# Supplementary Note: Sequential Substitutions in a Nanobody Modeled Against a DUF4177 Domain-Containing Protein

The target is a DUF4177 domain-containing protein from unclassified Myxococcales, and the sequence used here may be one domain of it. "DUF" marks a domain of unknown function. The binder is a nanobody, a single-domain antibody fragment of 122 residues. Both the complex structures and the binding outcomes below are computed, and none has been tested by experiment.

Target sequence: MRWQYKRVELDIADVAEASFGHHLDRLGSAGWELVTAIQHARHGYSREVHLLFKRAALDMGELTPE

Starting binder sequence: QVQLVESGGGSVQAGGSLRLSCAASGSISSFYWVGWYRQAPGKQRELVAAIYGDGGTIYADFVKGRFTISRDNAKNTVYLQMNSLKPEDTAVYYCKALTSSGGNDYTWKSYWGQGTQVTVSS

The predicted pose of the binder on its target:
Amino acid sequence: MRWQYKRVELDIADVAEASFGHHLDRLGSAGWELVTAIQHARHGYSREVHLLFKRAALDMGELTPE
Amino acid sequence: QVQLVESGGGSVQAGGSLRLSCAASGSISSFYWVGWYRQAPGKQRELVAAIYGDGGTIYADFVKGRFTISRDNAKNTVYLQMNSLKPEDTAVYYCKALTSSGGNDYTWKSYWGQGTQVTVSS
Repeated sequence: MRWQYKRVELDIADVAEASFGHHLDRLGSAGWELVTAIQHARHGYSREVHLLFKRAALDMGELTPE
Repeated sequence: QVQLVESGGGSVQAGGSLRLSCAASGSISSFYWVGWYRQAPGKQRELVAAIYGDGGTIYADFVKGRFTISRDNAKNTVYLQMNSLKPEDTAVYYCKALTSSGGNDYTWKSYWGQGTQVTVSS
């Protein structure tokens, strides 16, 4: 099994913003699964959030038409 | 650095039309997403319509087919065509862009315009 990975860094305000769910759904439609989110917790939260996604490195045309 | 300038606001009678423009400094081709928001006095800012870099569009339920968002990459501008305007559409309208930069990693950065007033009289 081969995996592709994507990291998206964004400001916490953009996570709270109304459009965020649309952005997640769009990544999901392209096959990206959210694995985890990283934000420093020991000294209060930083404004930076890092989202880690994975996607199977497969040729999608023949195995899953949709 | 990206700067966004809204224009096209103004006063109009109910039932009228306005076309808002959001002109970007720099290349719009790096924009992941551009959205129009509005904020009436005493209310929270709310998403009105948005367009992704590949042309996919989103509209709030209250738009009900009255507004159309479009993009002209050659002019680095996103438009909001607003038809059948109602007094309830009175608000300051803001453009927000989400850019995506980076090689193997992505950084999403957001930028807000200063707003343009839309006033719809009954």

Residues are numbered sequentially along each chain, not by an antibody scheme. The target site combines a strand, Gln4 to Leu10, with a helical face that includes Asp14, Ser19, His22, His23, Arg26 and Leu27. Glu17 and Trp32 add loop contacts. The surface is strongly charged, with Lys6, Arg7 and Arg26 basic and Glu9, Asp14 and Glu17 acidic, while Val8, Leu10 and Leu27 offer nonpolar patches.

In the starting model, the binder's CDR1 and CDR2 lie over the helix, and its CDR3 runs along the strand and reaches back to Asp14 and Glu17. Each trial below alters the template, meaning the best design so far.

## Trial 1: Tyr52Lys

Consider Tyr52Lys, which is predicted to worsen binding; the template is kept. Tyr52, in CDR2, rests against the target's His23 and Arg26, and its side chain hydrogen-bonds to His23 and to the backbone of His22 and His23. With lysine, the model no longer places the complex reliably, so no new contacts can be read. A likely reason is the loss of the aromatic ring, with a positive charge now near Arg26.

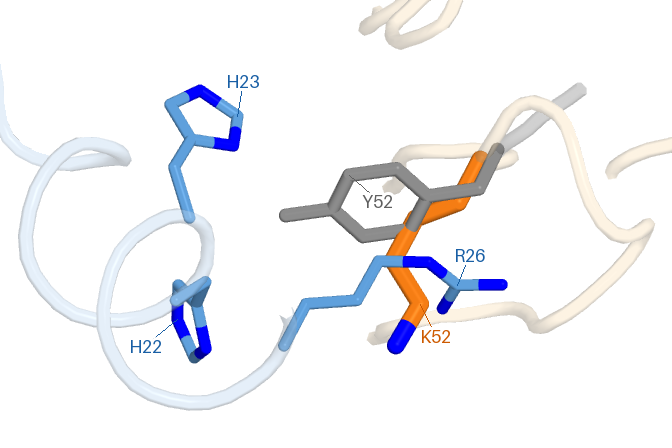
Close-up of Tyr52Lys laid onto the earlier design's pose, with the old side chain gray, the new one orange, and target residues His22, His23 and Arg26 blue. Here and below, any dashes link polar atoms that lie close in one sampled model; only those that persist from model to model count as bonds in the text.

## Trial 2: Trp33Phe

Relative to the template, Trp33Phe is predicted to bind better, and it is carried forward. Position 33 is in CDR1, where tryptophan sits against the target's Ser19 and His23. Phenylalanine keeps both contacts, and the binder's framework residue Tyr37 gains a hydrogen bond to Ser19. The smaller aromatic ring may leave more room for Tyr37 while still covering His23.

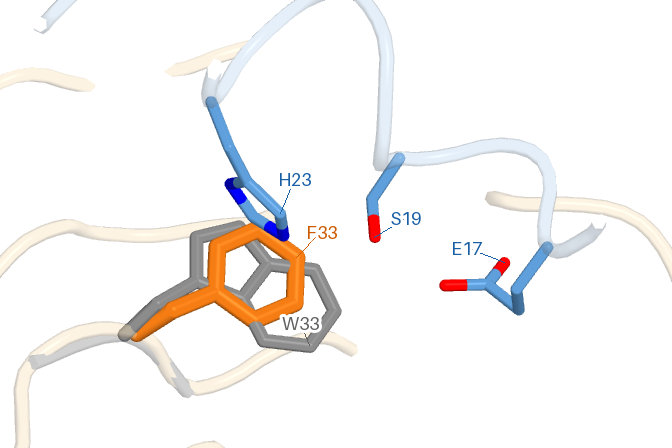
Close-up of Trp33Phe, with target residues Glu17, Ser19 and His23.

## Trial 3: Tyr106Asn and Ser110Asp

Think of Tyr106Asn with Ser110Asp as a large predicted downgrade to binding; the template is unchanged. Both positions are in CDR3. Tyr106 contacts Lys6 and Val8, hydrogen-bonds to Lys6, and pairs through its backbone with Arg7 and Glu9. Ser110 hydrogen-bonds to the target's Asp14. Neither replacement has a dependable modeled position. Aspartate at 110 would bring a negative charge toward the negative Asp14, a plausible source of repulsion, but the trial cannot separate the two substitutions.

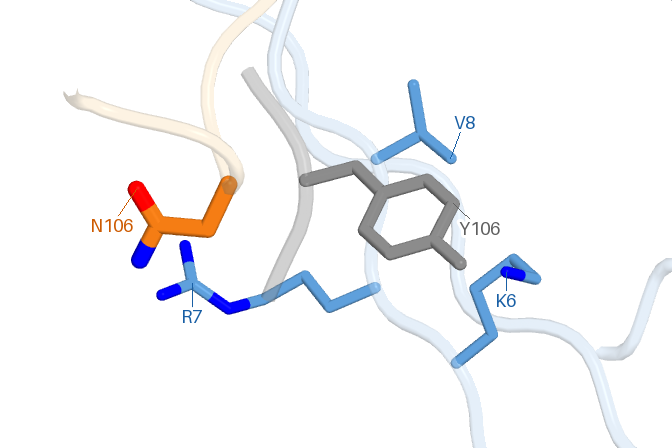
Close-up of Tyr106Asn laid onto the earlier design's pose, with target residues Lys6, Arg7 and Val8.

## Trial 4: Gly56Asp and Trp108Val

When Gly56Asp and Trp108Val are introduced into the template, predicted binding to the target is severely weakened, and neither is retained. Gly56, in CDR2, only grazes Arg26. Trp108, in CDR3, covers Val8, Leu10, His23 and Leu27, and its backbone hydrogen-bonds with Glu9. The model gives no trustworthy arrangement for the pair. Valine offers far less surface than tryptophan, which may matter over this nonpolar patch, though the share owed to each substitution is unknown.

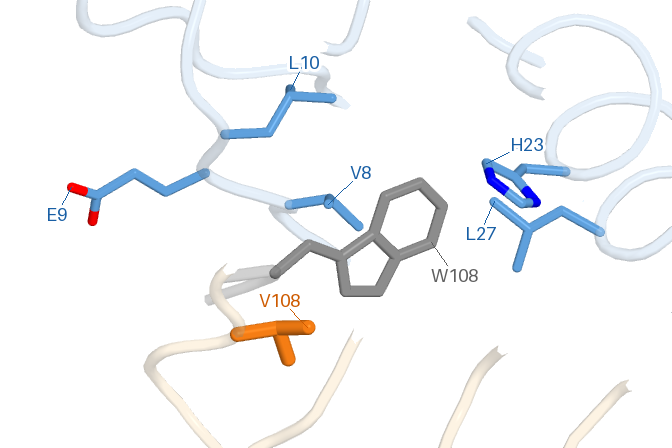
Close-up of Trp108Val laid onto the earlier design's pose, with target residues Val8, Glu9, Leu10, His23 and Leu27.

## Trial 5: Gly56Ile and Lys109Arg

Relative to the template, Gly56Ile with Lys109Arg seems to favor complex formation with the target, by prediction, and both enter the template. Ile56 in CDR2 touches Arg26 only lightly, much as glycine does. At 109, in CDR3, lysine has no lasting target contact, whereas arginine forms a salt bridge with Glu9. That pairing of opposite charges is the clearest visible change, but the two substitutions are not tested apart.

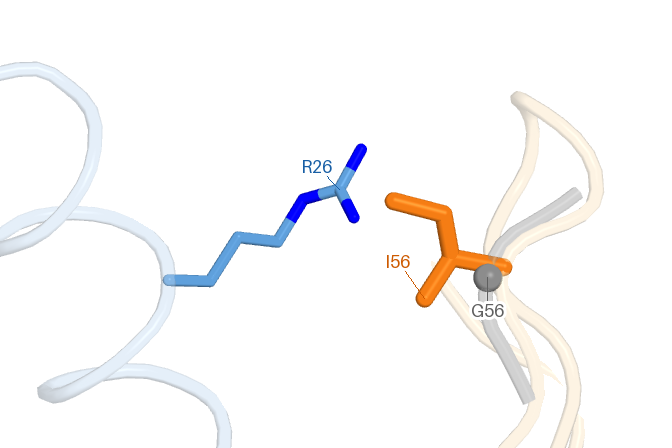
Close-up of Gly56Ile, with target residue Arg26.

## Trial 6: Tyr52Ser

Tyr52Ser vs. the template: much weaker, by prediction, so Tyr52 stays. The tyrosine's contacts with His23 and Arg26, and its hydrogen bonds around His22 and His23, have no readable counterpart, because the serine variant yields no reliable placement. Serine can still hydrogen-bond, but it is small and has no ring, so it probably cannot fill the same space.

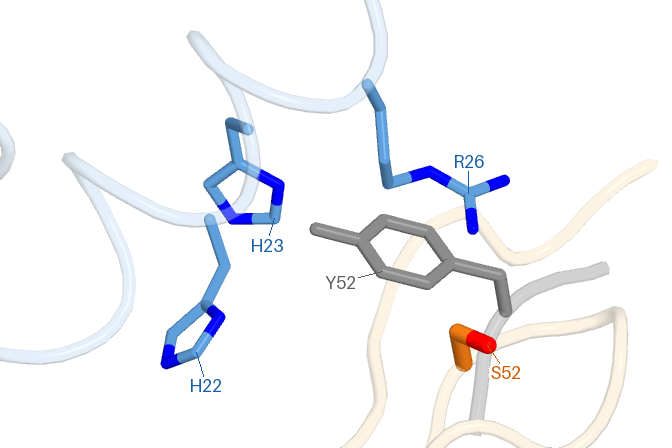
Close-up of Tyr52Ser, with target residues His22, His23 and Arg26.

## Trial 7: Lys96Leu

Consider Lys96Leu, which is predicted to worsen binding by a wide margin; the template does not change. Lys96, at the start of CDR3, forms salt bridges with the target's Asp14 and Glu17. The leucine variant has no well-defined pose. Leucine carries no charge, so it cannot replace those salt bridges, and this probably leaves two acidic residues without their partner.

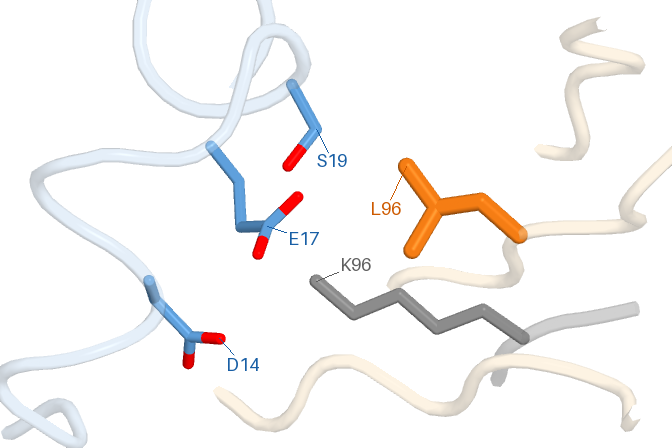
Close-up of Lys96Leu, with target residues Asp14, Glu17 and Ser19.

## Trial 8: Tyr52Glu

Relative to the template, Tyr52Glu is predicted to bind far worse, and it is set aside. The position is again the CDR2 tyrosine that lies over His23 and Arg26. Glutamate could in principle attract Arg26, yet the model finds no secure position for it. Any such attraction apparently does not make up for the missing aromatic ring.

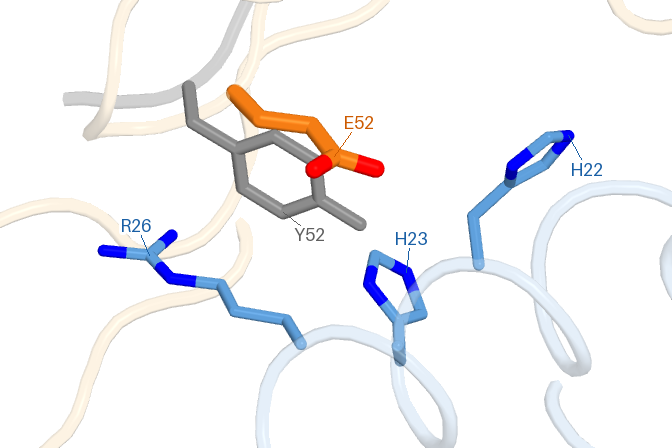
Close-up of Tyr52Glu, with target residues His22, His23 and Arg26.

## Trial 9: Tyr52Thr and Arg109Glu

Think of Tyr52Thr with Arg109Glu as a steep predicted downgrade to binding; neither is adopted. Threonine replaces the tyrosine beside His22, His23 and Arg26, and glutamate replaces the arginine that forms a salt bridge with the target's Glu9. Neither new side chain is placed with confidence. Glutamate would set like charges against each other at Glu9, a probable penalty, but its effect cannot be told from that of losing Tyr52.

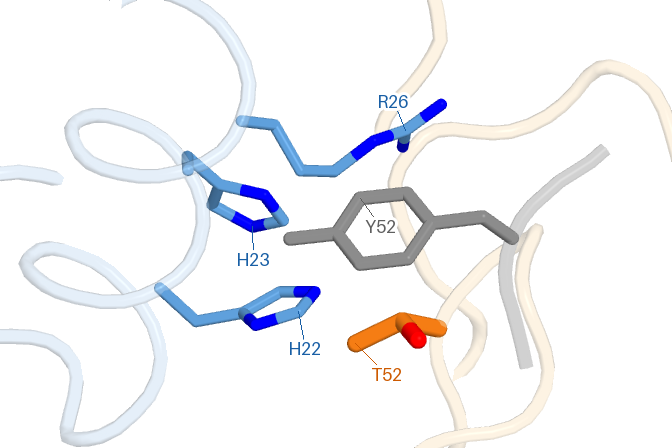
Close-up of Tyr52Thr, with target residues His22, His23 and Arg26.

## Trial 10: Leu98His

When Leu98His is introduced into the template, predicted binding to the target is greatly weakened, and leucine is kept. Leu98, in CDR3, lies against His23. Histidine leaves that contact and only brushes Asp14 and Ser19. Elsewhere, Tyr52 loses its hydrogen bond to the backbone of His22, Tyr106 loses its hydrogen bond to Lys6, and Asp105 no longer rests against Arg7. New contacts from Gly103 and Asn104 to Lys6, and from Thr107 to Glu9, do not appear to compensate. The more polar side chain may suit this spot poorly.

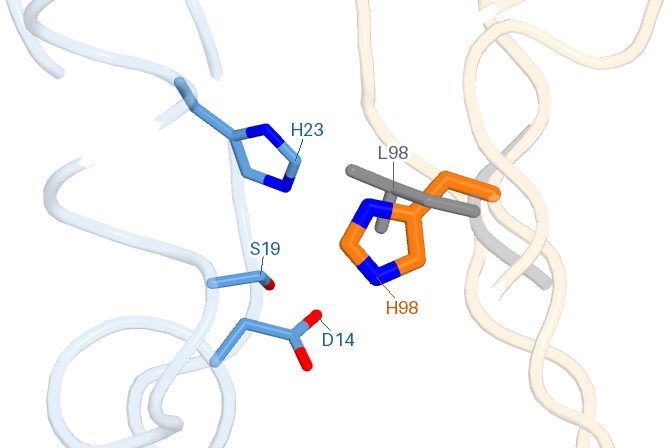
Close-up of Leu98His, with target residues Asp14, Ser19 and His23.

## Trial 11: Ser110Lys

Relative to the template, Ser110Lys seems to strongly disfavor complex formation with the target, by prediction, and serine remains. Ser110 makes one hydrogen bond to Asp14. Lysine forms salt bridges with both Asp11 and Asp14, which looks favorable locally. However, Arg109 loses its salt bridge with Glu9, and Tyr106 its hydrogen bond to Lys6, while Gly103 and Thr107 gain contacts with Lys6 and Glu9. The contacts alone do not account for so large a drop.

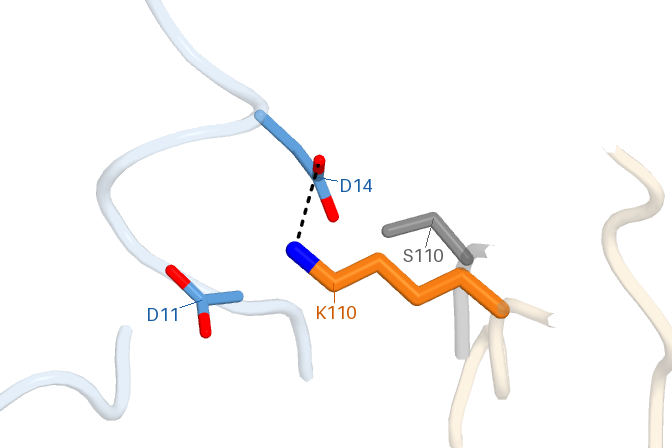
Close-up of Ser110Lys, with target residues Asp11 and Asp14.

## Trial 12: Tyr52Asn

Tyr52Asn vs. the template: far weaker, by prediction, and the template holds. Asparagine is polar and can hydrogen-bond, as tyrosine can, but the model does not settle on a position for it near His22, His23 and Arg26. Hydrogen-bonding ability without an aromatic ring is probably not enough here.

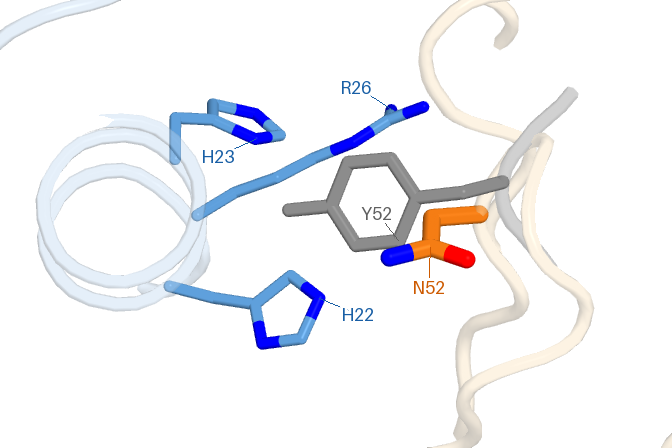
Close-up of Tyr52Asn, with target residues His22, His23 and Arg26.

## Trial 13: Phe33Trp and Ile56Gly

Consider Phe33Trp with Ile56Gly, which together are predicted to worsen binding; both are dropped. The pair restores the starting residues at these positions. Trp33 still sits against Ser19 and His23, but Tyr37 loses its hydrogen bond to Ser19, and Gly56 gives up the slight contact with Arg26. The Tyr37 change mirrors the one seen in trial 2, though the contribution of position 56 remains unresolved.

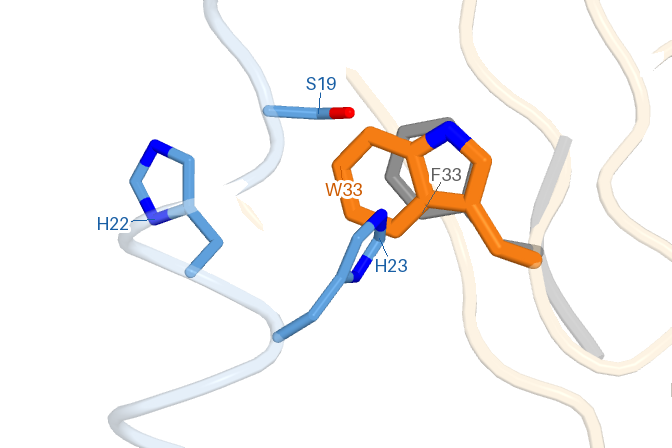
Close-up of Phe33Trp, with target residues Ser19, His22 and His23.

## Trial 14: Ser110His

Relative to the template, Ser110His is predicted to bind worse, so serine stays. Histidine keeps the hydrogen bond to Asp14 and adds contact with Asp11 and Asp14. Meanwhile, the backbone hydrogen bond between the binder's Asn104 and the target's Arg7 disappears. The bulkier side chain may disturb how CDR3 lies along the strand, which would outweigh the local gain.

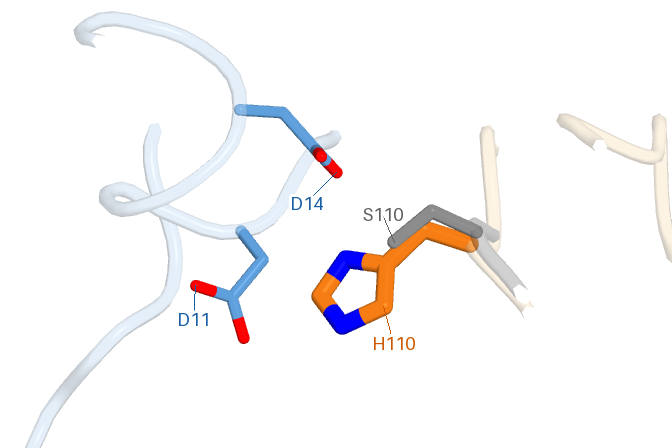
Close-up of Ser110His, with target residues Asp11 and Asp14.

## Trial 15: Phe33His and Asp54Gln

Think of Phe33His with Asp54Gln as a major predicted downgrade to binding; the template is untouched. Phe33 covers Ser19 and His23, and Asp54, in CDR2, forms a salt bridge with Arg26. Neither replacement can be positioned reliably. Glutamine is uncharged and cannot keep the salt bridge, a likely cost, but the part played by histidine at 33 is not isolated.

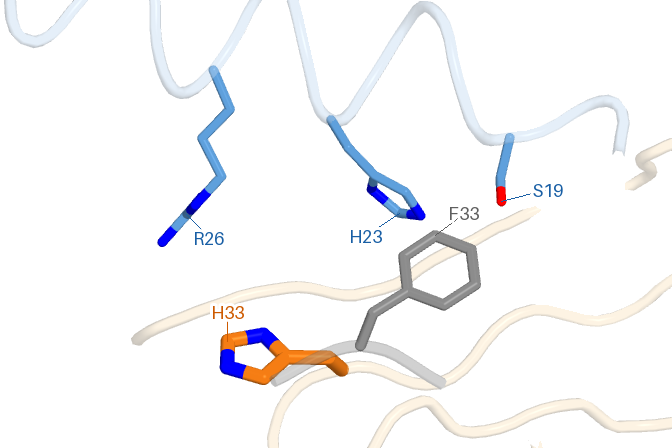
Close-up of Phe33His laid onto the earlier design's pose, with target residues Ser19, His23 and Arg26.

## Trial 16: Tyr106Glu

When Tyr106Glu is introduced into the template, predicted binding to the target is greatly improved, and the substitution is carried forward. Glutamate exchanges tyrosine's hydrogen bond to Lys6 for a salt bridge, while keeping the contact with Val8 and the backbone hydrogen bonds with Arg7 and Glu9. Nearby, Gly103 gains a backbone hydrogen bond to Lys6, and Asn104 reaches Lys6 and Trp32, although Asp105 loses its packing against Arg7. Opposite charges at Lys6 probably account for part of the gain.

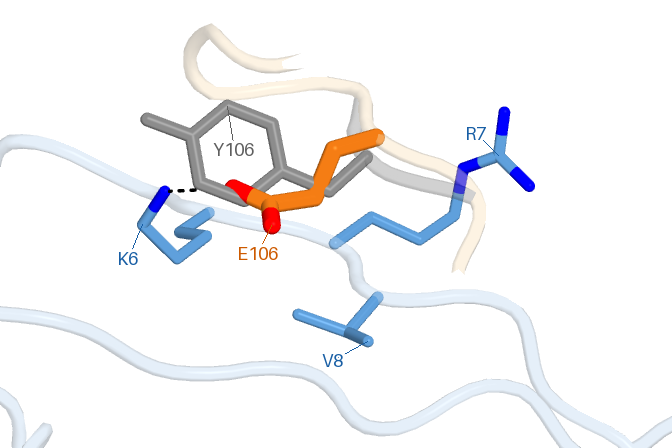
Close-up of Tyr106Glu, with target residues Lys6, Arg7 and Val8.

## Final design

The best design overall is the product of trial 16. It carries Trp33Phe, Gly56Ile, Lys109Arg and Tyr106Glu, and is predicted to bind far better than the starting nanobody.

Final binder sequence: QVQLVESGGGSVQAGGSLRLSCAASGSISSFYFVGWYRQAPGKQRELVAAIYGDGITIYADFVKGRFTISRDNAKNTVYLQMNSLKPEDTAVYYCKALTSSGGNDETWRSYWGQGTQVTVSS

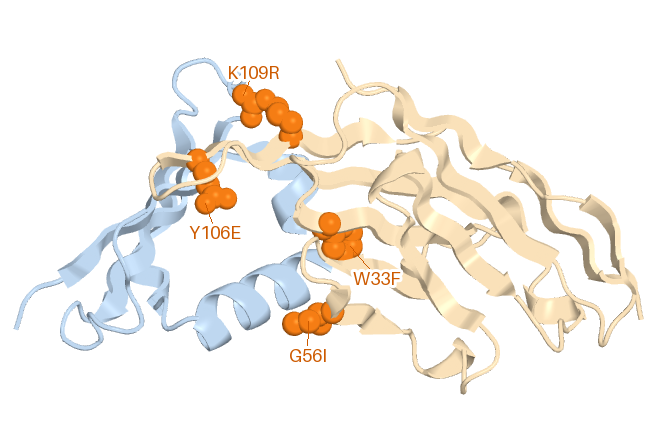
The whole final complex, with the target pale blue, the binder pale orange, and the side chains that differ from the start shown as orange spheres.

## What this target wants from a binder

The predictions favor a binder that matches the target's charges while keeping aromatic and nonpolar contacts over the helix. Position 52 calls for tyrosine: lysine, serine, glutamate and asparagine each fare worse alone, and threonine does so alongside a second change. Position 33 favors phenylalanine over tryptophan, and position 98 favors leucine over histidine.

For charge, Lys96 suits Asp14 and Glu17, and glutamate at 106 suits Lys6. Arginine at 109 facing Glu9 and aspartate at 54 facing Arg26 look useful, but both were varied only in company. The same doubt applies to isoleucine at 56 and to the need for tryptophan at 108, whose broad contact with Val8, Leu10, His23 and Leu27 still argues for keeping it.

Position 110 favors a small serine. Lysine and histidine both make more local contacts there and are still predicted to be worse, so added contacts at one position are no guarantee of a better complex. The changes to avoid are those that strip the ring from position 52, remove the charge at 96, or enlarge the side chain at 110.